# A nanobody against a YokE-like PH domain

This site asked a binder to cover exposed hydrophobic side chains while satisfying the charges around them, with much of the surface made of loops. The target was a YokE-like PH domain-containing protein from a Bacilli bacterium, and the binder was a nanobody. All structures and binding effects here came from computation, with none measured.

Target sequence: MLVIIREELLKRVIKKNHLDPNSIMYKGVAFYQDHNITFLYVITPEELVLSDGKKINKKINLDLISEISIKQIDDLTYEVFICDKQKQIQERFILLDFEEFDKFFEGFKKSDFE

Starting binder: QVQLQESGGGLVQAGGSLRLSCAASGSTDGILAAGWYRQAPGKEREFVATIYYNGRLKYADSVKGRFTISRDNAKNTVYLQMNSLKPEDTAVYYCAVLSSGRGGTGPLERYWGQGTQVTVSS

Backbone model:
Amino acid sequence: MLVIIREELLKRVIKKNHLDPNSIMYKGVAFYQDHNITFLYVITPEELVLSDGKKINKKINLDLISEISIKQIDDLTYEVFICDKQKQIQERFILLDFEEFDKFFEGFKKSDFE
Amino acid sequence: QVQLQESGGGLVQAGGSLRLSCAASGSTDGILAAGWYRQAPGKEREFVATIYYNGRLKYADSVKGRFTISRDNAKNTVYLQMNSLKPEDTAVYYCAVLSSGRGGTGPLERYWGQGTQVTVSS
């Protein structure tokens, strides 16, 4: 019933993006509202990877992120905006469980871009 | 296509307990969240509890500490253990799931059960 993360999707994302499975700090399900497409976010020490292992394969270097903004959409979903040091939106997507993604923020604050 | 069947509702005295079940069938391999909502007569439907794909739990403040959501993935079933029931818990309880479709690559859609009545007498 509840799939923690589909093993085949994760394997495909790891393979397509050449990720070291042992370097993955966080992972979760994300969604593009505009395209009705579900994908994974994967956080390594160096990168935020957004990928379904097929059409969506994007890597964002964590050192280039200056701000992460969040807007609650409903009782279960949140829209996330990733901004670079020039305050340009690099990515936007939807999360189901913001609290797990919030742990990603905590890992960032020590290297804060403020 | 997800079908949801609730069970376990009924009449119980205040302070009592009930356990609701929600069995899912159909294309259940894309379910990312499963939970419970309730609707009392004359009121809007309200969130009760959810369990996410990653195992995290969320509860409405009004039920925190009294209700426990859990799952059995082998049975495609989500449970709501309701303890210390109060007359204000009287409602039709709906199971709901949020699914990204077969293969986990489709649009995000919400599916509802038909509901089960819970009545708590004083």

Numbering is sequential along each chain and follows no antibody scheme. Target V29, F31 and L96 formed a hydrophobic patch beside the N-terminal segment, M1 to I5. Around it lay the target's basic R6 and R12 and acidic D75, D97 and E99. Each mutant was made from the incumbent, the best design so far, and compared with it.

## CDR3 and the edges of the patch

G104D changed a CDR3 glycine that only grazed target R6 and T38. Binding rose, per the model, and the mutant became the incumbent. The aspartate formed a salt bridge with target R12, and binder G106 gained a backbone hydrogen bond with target T38. A complementary charge probably helped anchor the loop.

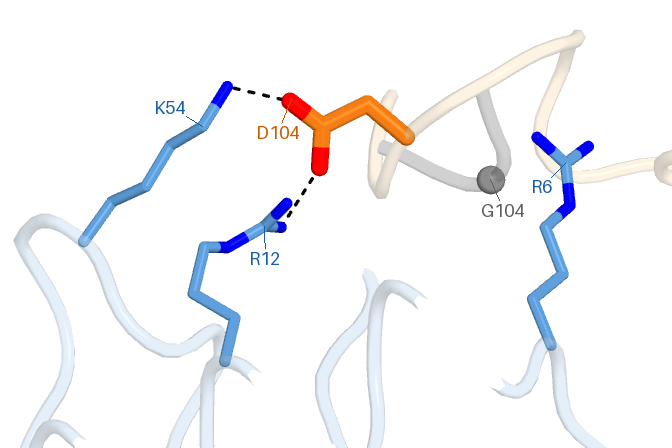
G104D, with the old residue in gray, the new side chain in orange and target R6, R12 and K54 in blue. Throughout, dashed lines are the polar contacts of just the one model drawn; the text goes by what most predictions agree on, which may be fewer bonds.

L32R + A33S + N54R altered a leucine resting on target V29 and L96, an alanine skimming target L2 and an asparagine hydrogen-bonded to target D97. Predicted binding was greatly diminished, and no reliable pose emerged. Burying a charge at position 32 was a plausible cause, though the edits were not separated.

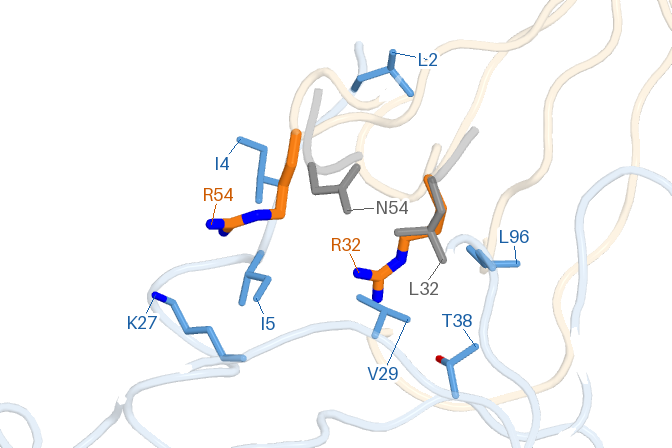
L32R + N54R laid onto the earlier pose, near target I4, I5, V29 and L96.

In V97L + D104N + L108A, the valine had no steady contact, the aspartate had paired with target R12, and the leucine had touched target F31 and N36. With these edits, affinity was expected to decrease. N104 lost the salt bridge, and binder G106 its backbone pairing with target T38, while A108 still reached target F31. Removing the charge may have loosened the loop.

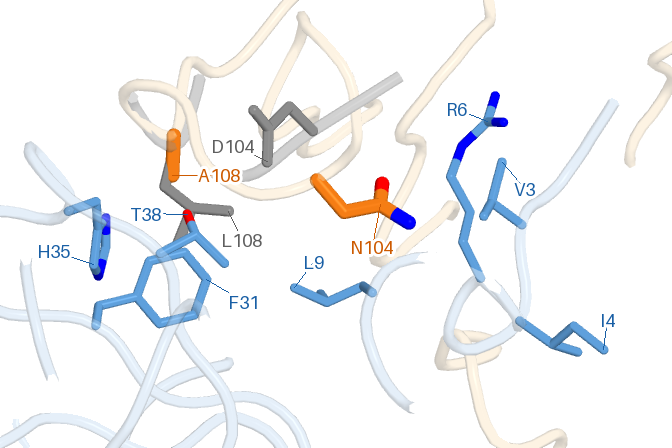
D104N + L108A beside target R6, L9, F31 and T38.

D104P + P107G + L108Y replaced the same aspartate and leucine, plus a proline that brushed target N36. The complex was predicted to form less readily. P104 made no lasting contact, G107 grazed target H35 and N36, and Y108 lay against target I94 instead of F31. Losing both the salt bridge and the F31 contact probably contributed.

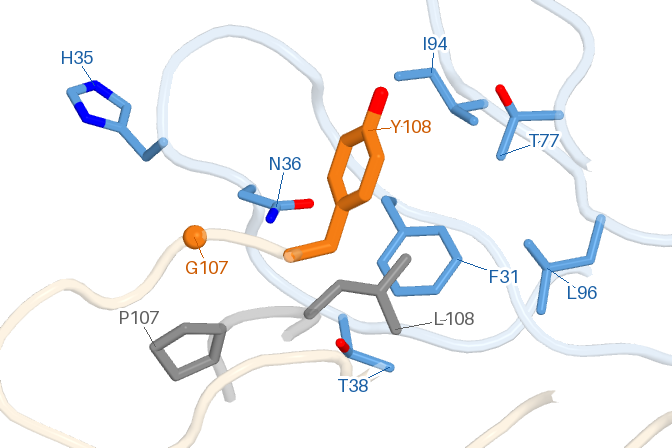
P107G + L108Y with target F31, H35, N36 and I94.

## CDR1, CDR2 and the hydrophobic surface

I31R + L32Y + R110K changed an isoleucine on target M1 and L2, the leucine on target V29 and L96, and an arginine then paired with target D74. Together they pushed modelled binding sharply upward, and all three were carried forward.

Y32 kept the leucine's partners and added target I4, I5 and T38. R31 bonded backbone to backbone with target I4, while K110 scarcely reached target L76. The aromatic ring seemed to join the patch to the N-terminal segment, although this mutant alone could not assign credit.

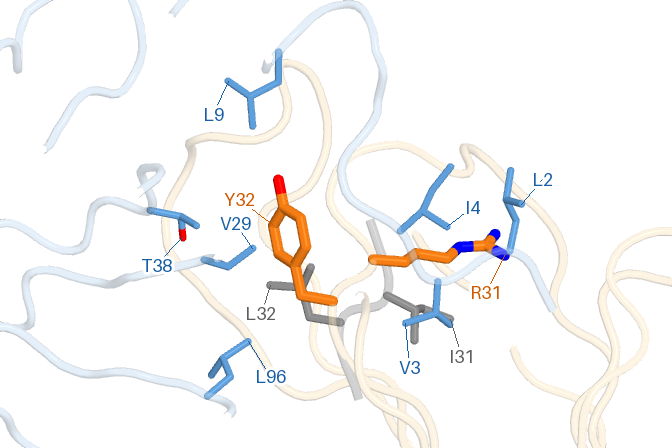
I31R + L32Y against target I4, V29, T38 and L96.

Y52G + L108I removed a tyrosine that contacted target L76, L96 and D97 and bonded to the L76 backbone, and reshaped the leucine now on target F31 and L96. This binder was a far weaker predicted hit than the incumbent. It could not be placed with confidence; glycine may have left a gap and made CDR2 too flexible.

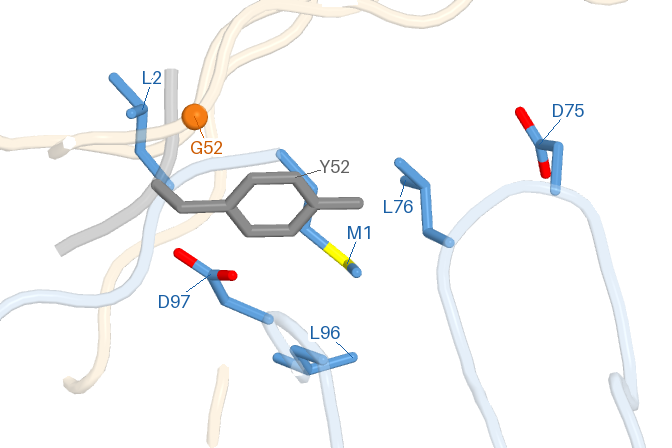
Y52G near target D75, L76, L96 and D97.

N54S + L108N shortened the asparagine bonded to target D97 and put a polar group in place of the leucine on target F31 and L96. Binding dropped steeply, per the model. S54 kept its bond, and N108 retained target F31 and bonded to target N36 and T38, but left L96. The new hydrogen bonds apparently did not repay the loss of nonpolar surface.

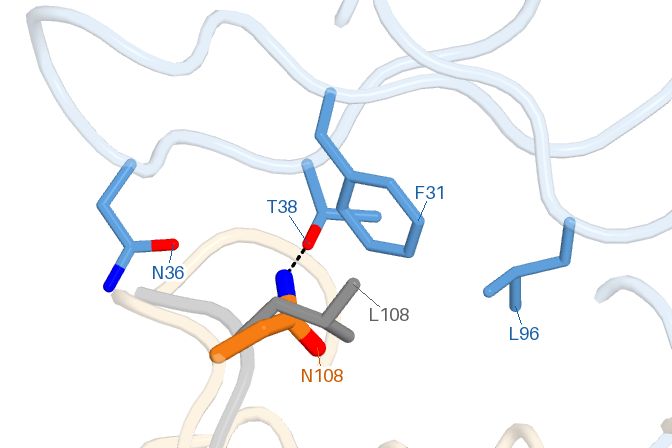
L108N among target F31, N36, T38 and L96.

## The CDR3 turn and the aromatic contacts

G103E added a side chain to a glycine whose backbone bonded to target R12. The mutant's computed binding was much diminished. E103 found no steady partner, binder D104 switched from target R6, its partner in this incumbent, to R12, and binder G106 lost its backbone pairing with target T38. The turn probably needed glycine's freedom more than another acid.

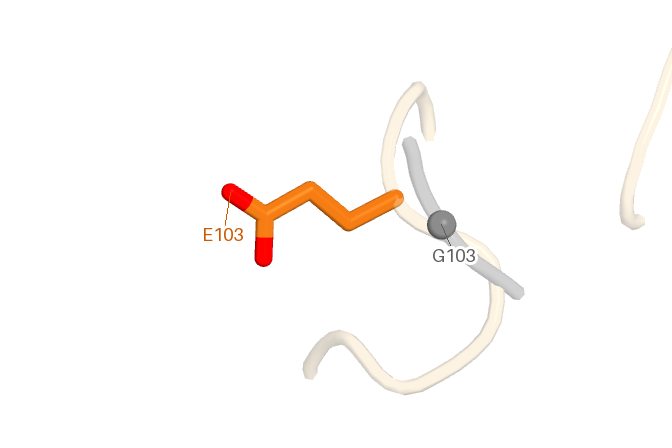
G103E, with no target residue close enough to be drawn.

Y32I + Y53R replaced two tyrosines that shared target I4, I5, V29 and L96; Y53 also touched target G28 and bonded to the V29 backbone. With both edits, affinity was expected to fall a long way. No dependable pose remained, plausibly because two rings were lost and a charge now faced a nonpolar surface.

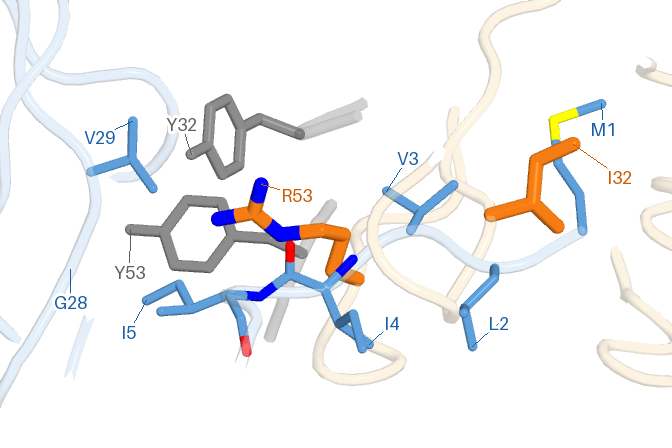
Y32I + Y53R overlaid on the earlier pose, with target I4, I5, G28 and V29.

Y53P + S100F changed that same CDR2 tyrosine and a serine lying against target T38. The modelled complex formed far less readily, and its geometry was uncertain. Proline could supply neither the ring nor the hydroxyl of tyrosine, and phenylalanine may have crowded CDR3.

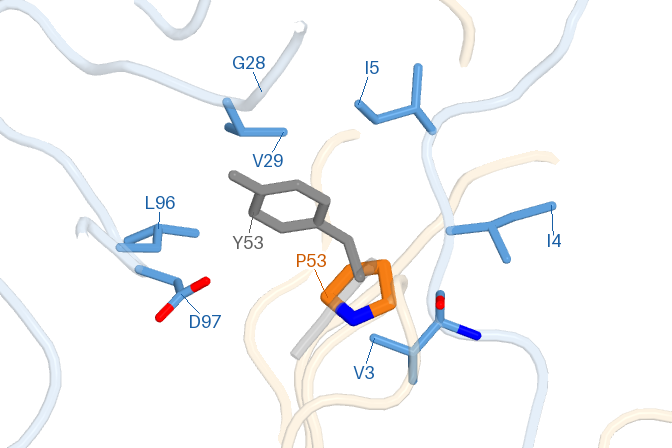
Y53P laid onto the earlier pose, beside target I5, G28, V29 and L96.

T105G stripped the side chain from a threonine nestled against target L9, T38 and D52. This one edit pushed predicted binding far downward. The backbone bond to target T38 survived, but the packing vanished, and binder R31 and Y32 lost their hold on target I4. The threonine probably both filled space and steadied the turn.

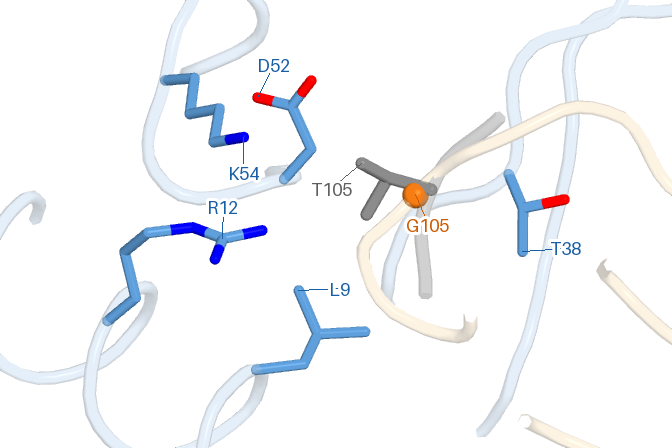
T105G with target L9, T38 and D52.

L98R + G106A + L108R altered a leucine on target L96, a glycine doubly hydrogen-bonded to target T38, and the leucine on target F31 and L96. The result was a much weaker computed hit than the incumbent, with no trustworthy pose. Two arginines likely suited the hydrophobic patch poorly, and alanine may have strained the turn.

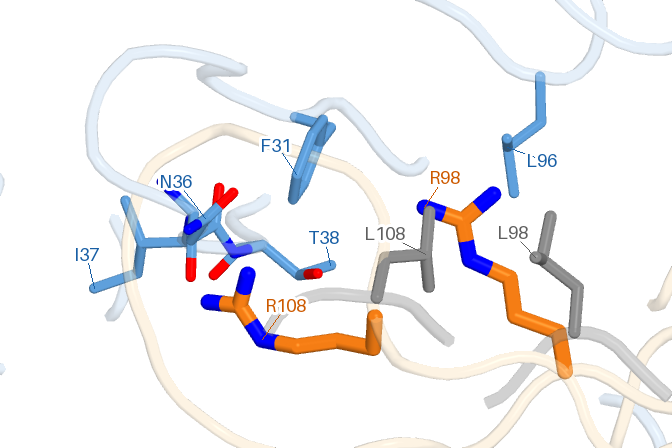
L98R + L108R overlaid on the earlier pose, near target F31, T38 and L96.

Y32L restored the original leucine where tyrosine had spanned target I4, I5, V29, T38 and L96. Binding fell sharply, per the model. Leucine reached only target V29 and L96. This reversion isolated position 32 and suggested that the tyrosine's wider reach explained much of the earlier gain from I31R + L32Y + R110K.

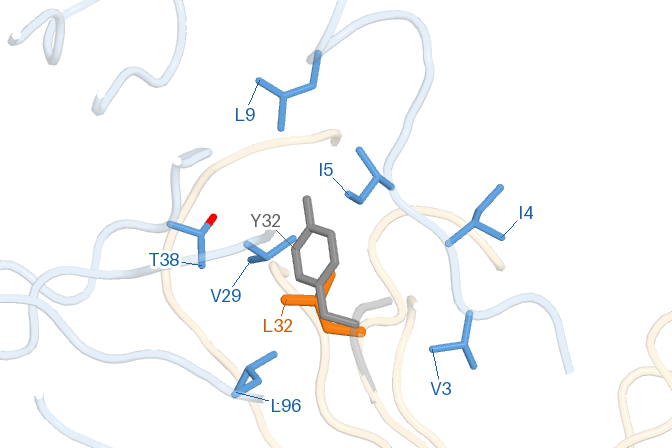
Y32L among target I4, I5, V29, T38 and L96.

Y32W + L98P + L108V enlarged that ring and replaced the two leucines covering target L96 and F31. Predicted binding was severely diminished. Without a reliable pose, contacts could not explain the result, though an oversized ring or a proline distorting the base of CDR3 were both possible.

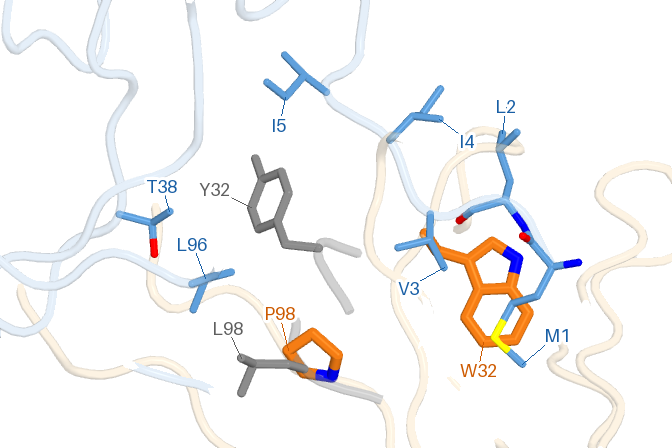
Y32W + L98P laid onto the earlier pose, with target I4, I5, T38 and L96.

Y53D + L98F changed the tyrosine bonded to the target V29 backbone and the leucine on target L96. Given these edits, affinity was expected to decrease greatly. F98 added target L76, but D53 only skimmed the surface, and binder N54 lost its bond to target D97. A short, charged side chain was probably a poor substitute for the ring.

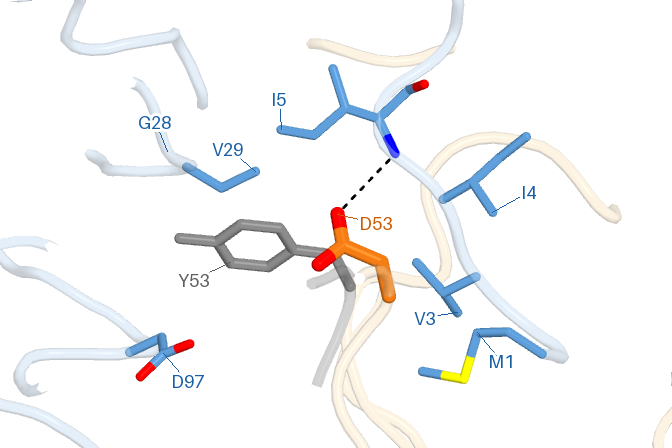
Y53D beside target V3, I4, I5 and V29.

## Around target F31 and the acidic edge

A34Y + L108I enlarged an alanine that lightly touched target M1 and V3, and moved the branch point of the leucine on target F31 and L96. The complex was predicted to form much less readily and had no clear pose. Tyrosine may have crowded the target's N-terminus, but isoleucine, shared with an earlier steep loss, could also have contributed.

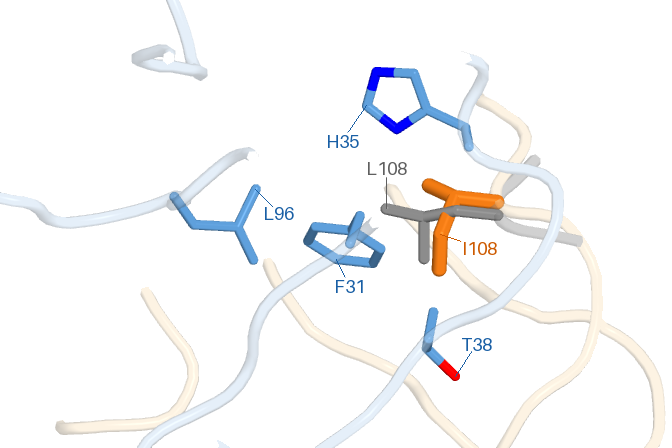
L108I near target F31, H35, T38 and L96.

Y52I + L108M replaced the tyrosine on target L76, L96 and D97 and the leucine on target F31 and L96. The pair moved computed binding upward and gave the new incumbent.

I52 touched only target D97, while M108 lay against target F31 and T38 and bonded through its backbone to target H35. Binder R56 gained a salt bridge with target E100. Flexible, nonpolar methionine may have seated CDR3 better, but neither edit was tested alone.

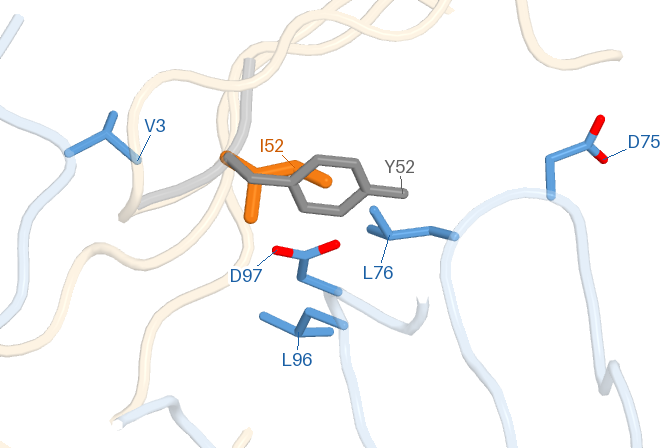
Y52I with target L76, L96 and D97.

Y53W + D104S + P107V changed the tyrosine between the patch and the N-terminal segment, the aspartate on target R6 and L9, and a proline on target N36. This binder was a far weaker modelled hit than the incumbent, and its placement was unresolved. Extra ring bulk, the missing charge or a looser turn could each have been responsible.

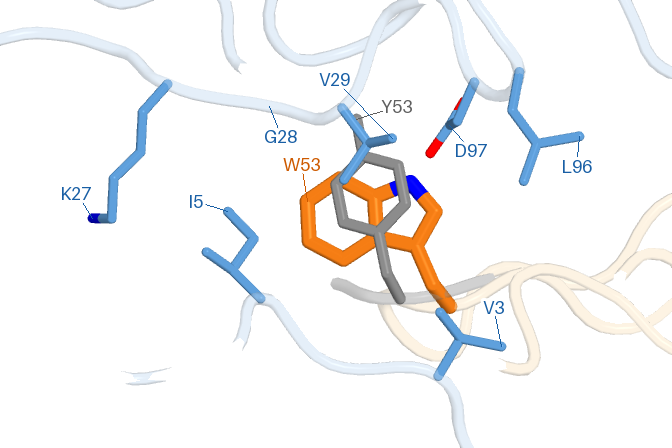
Y53W overlaid on the earlier pose, near target V3, I5, G28, V29 and L96.

R31V + S100Y + M108Q altered the arginine backbone-bonded to target I4, the serine on target T38, and the methionine on target F31, H35 and T38. Binding dropped heavily, per the model. V31 added target L2 and V3, and Y100 added target R6, L9 and V29, but Q108 kept only target F31. Binder Y32 lost target I4, I5 and T38, perhaps displaced by the new ring.

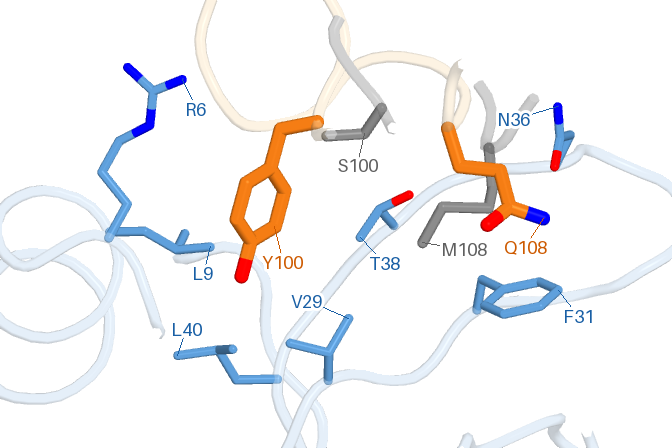
S100Y + M108Q among target R6, L9, V29, F31 and T38.

## The interface as a whole

The best design carried I31R + L32Y + Y52I + G104D + L108M + R110K. It was predicted to bind far better than the starting nanobody, with a confidently modelled interface.

Final binder: QVQLQESGGGLVQAGGSLRLSCAASGSTDGRYAAGWYRQAPGKEREFVATIIYNGRLKYADSVKGRFTISRDNAKNTVYLQMNSLKPEDTAVYYCAVLSSGRGDTGPMEKYWGQGTQVTVSS

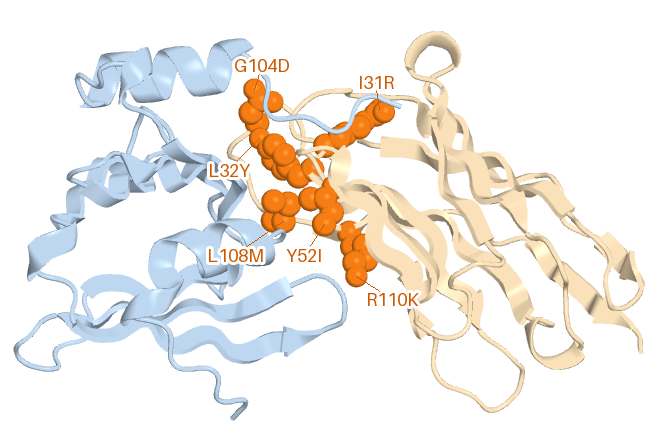
The final complex, with the target in pale blue, the binder in pale orange and the side chains that differ from the start as orange spheres.

The predictions favored tyrosines at binder positions 32 and 53, linking target I4 and I5 to the patch around V29. The evidence was cleanest at 32, while every mutant that replaced Y53 fared far worse but also carried other edits. Nonpolar side chains covered the rest of the patch, with binder L98 on target L96 and methionine or leucine at 108 on target F31.

In CDR3, they favored glycine at 103, aspartate at 104 within reach of target R6 or R12, and threonine at 105, with the backbones of T105 and G106 bonded to target T38. At the acidic edge, the best design kept binder N54 on target D97 and binder R56 across target D97, E99 and E100. Position 52 accepted isoleucine, at least alongside M108.

The predictions argued against charged or polar replacements facing the hydrophobic patch, and against reducing binder position 52 or 105 to glycine. Added bulk at 34 or 100 and tryptophan at 32 or 53 appeared only in combinations that fared poorly. New contacts elsewhere were a poor trade when they came with Y32 pulled off the target's N-terminal segment or the CDR3 backbone loosened from target T38.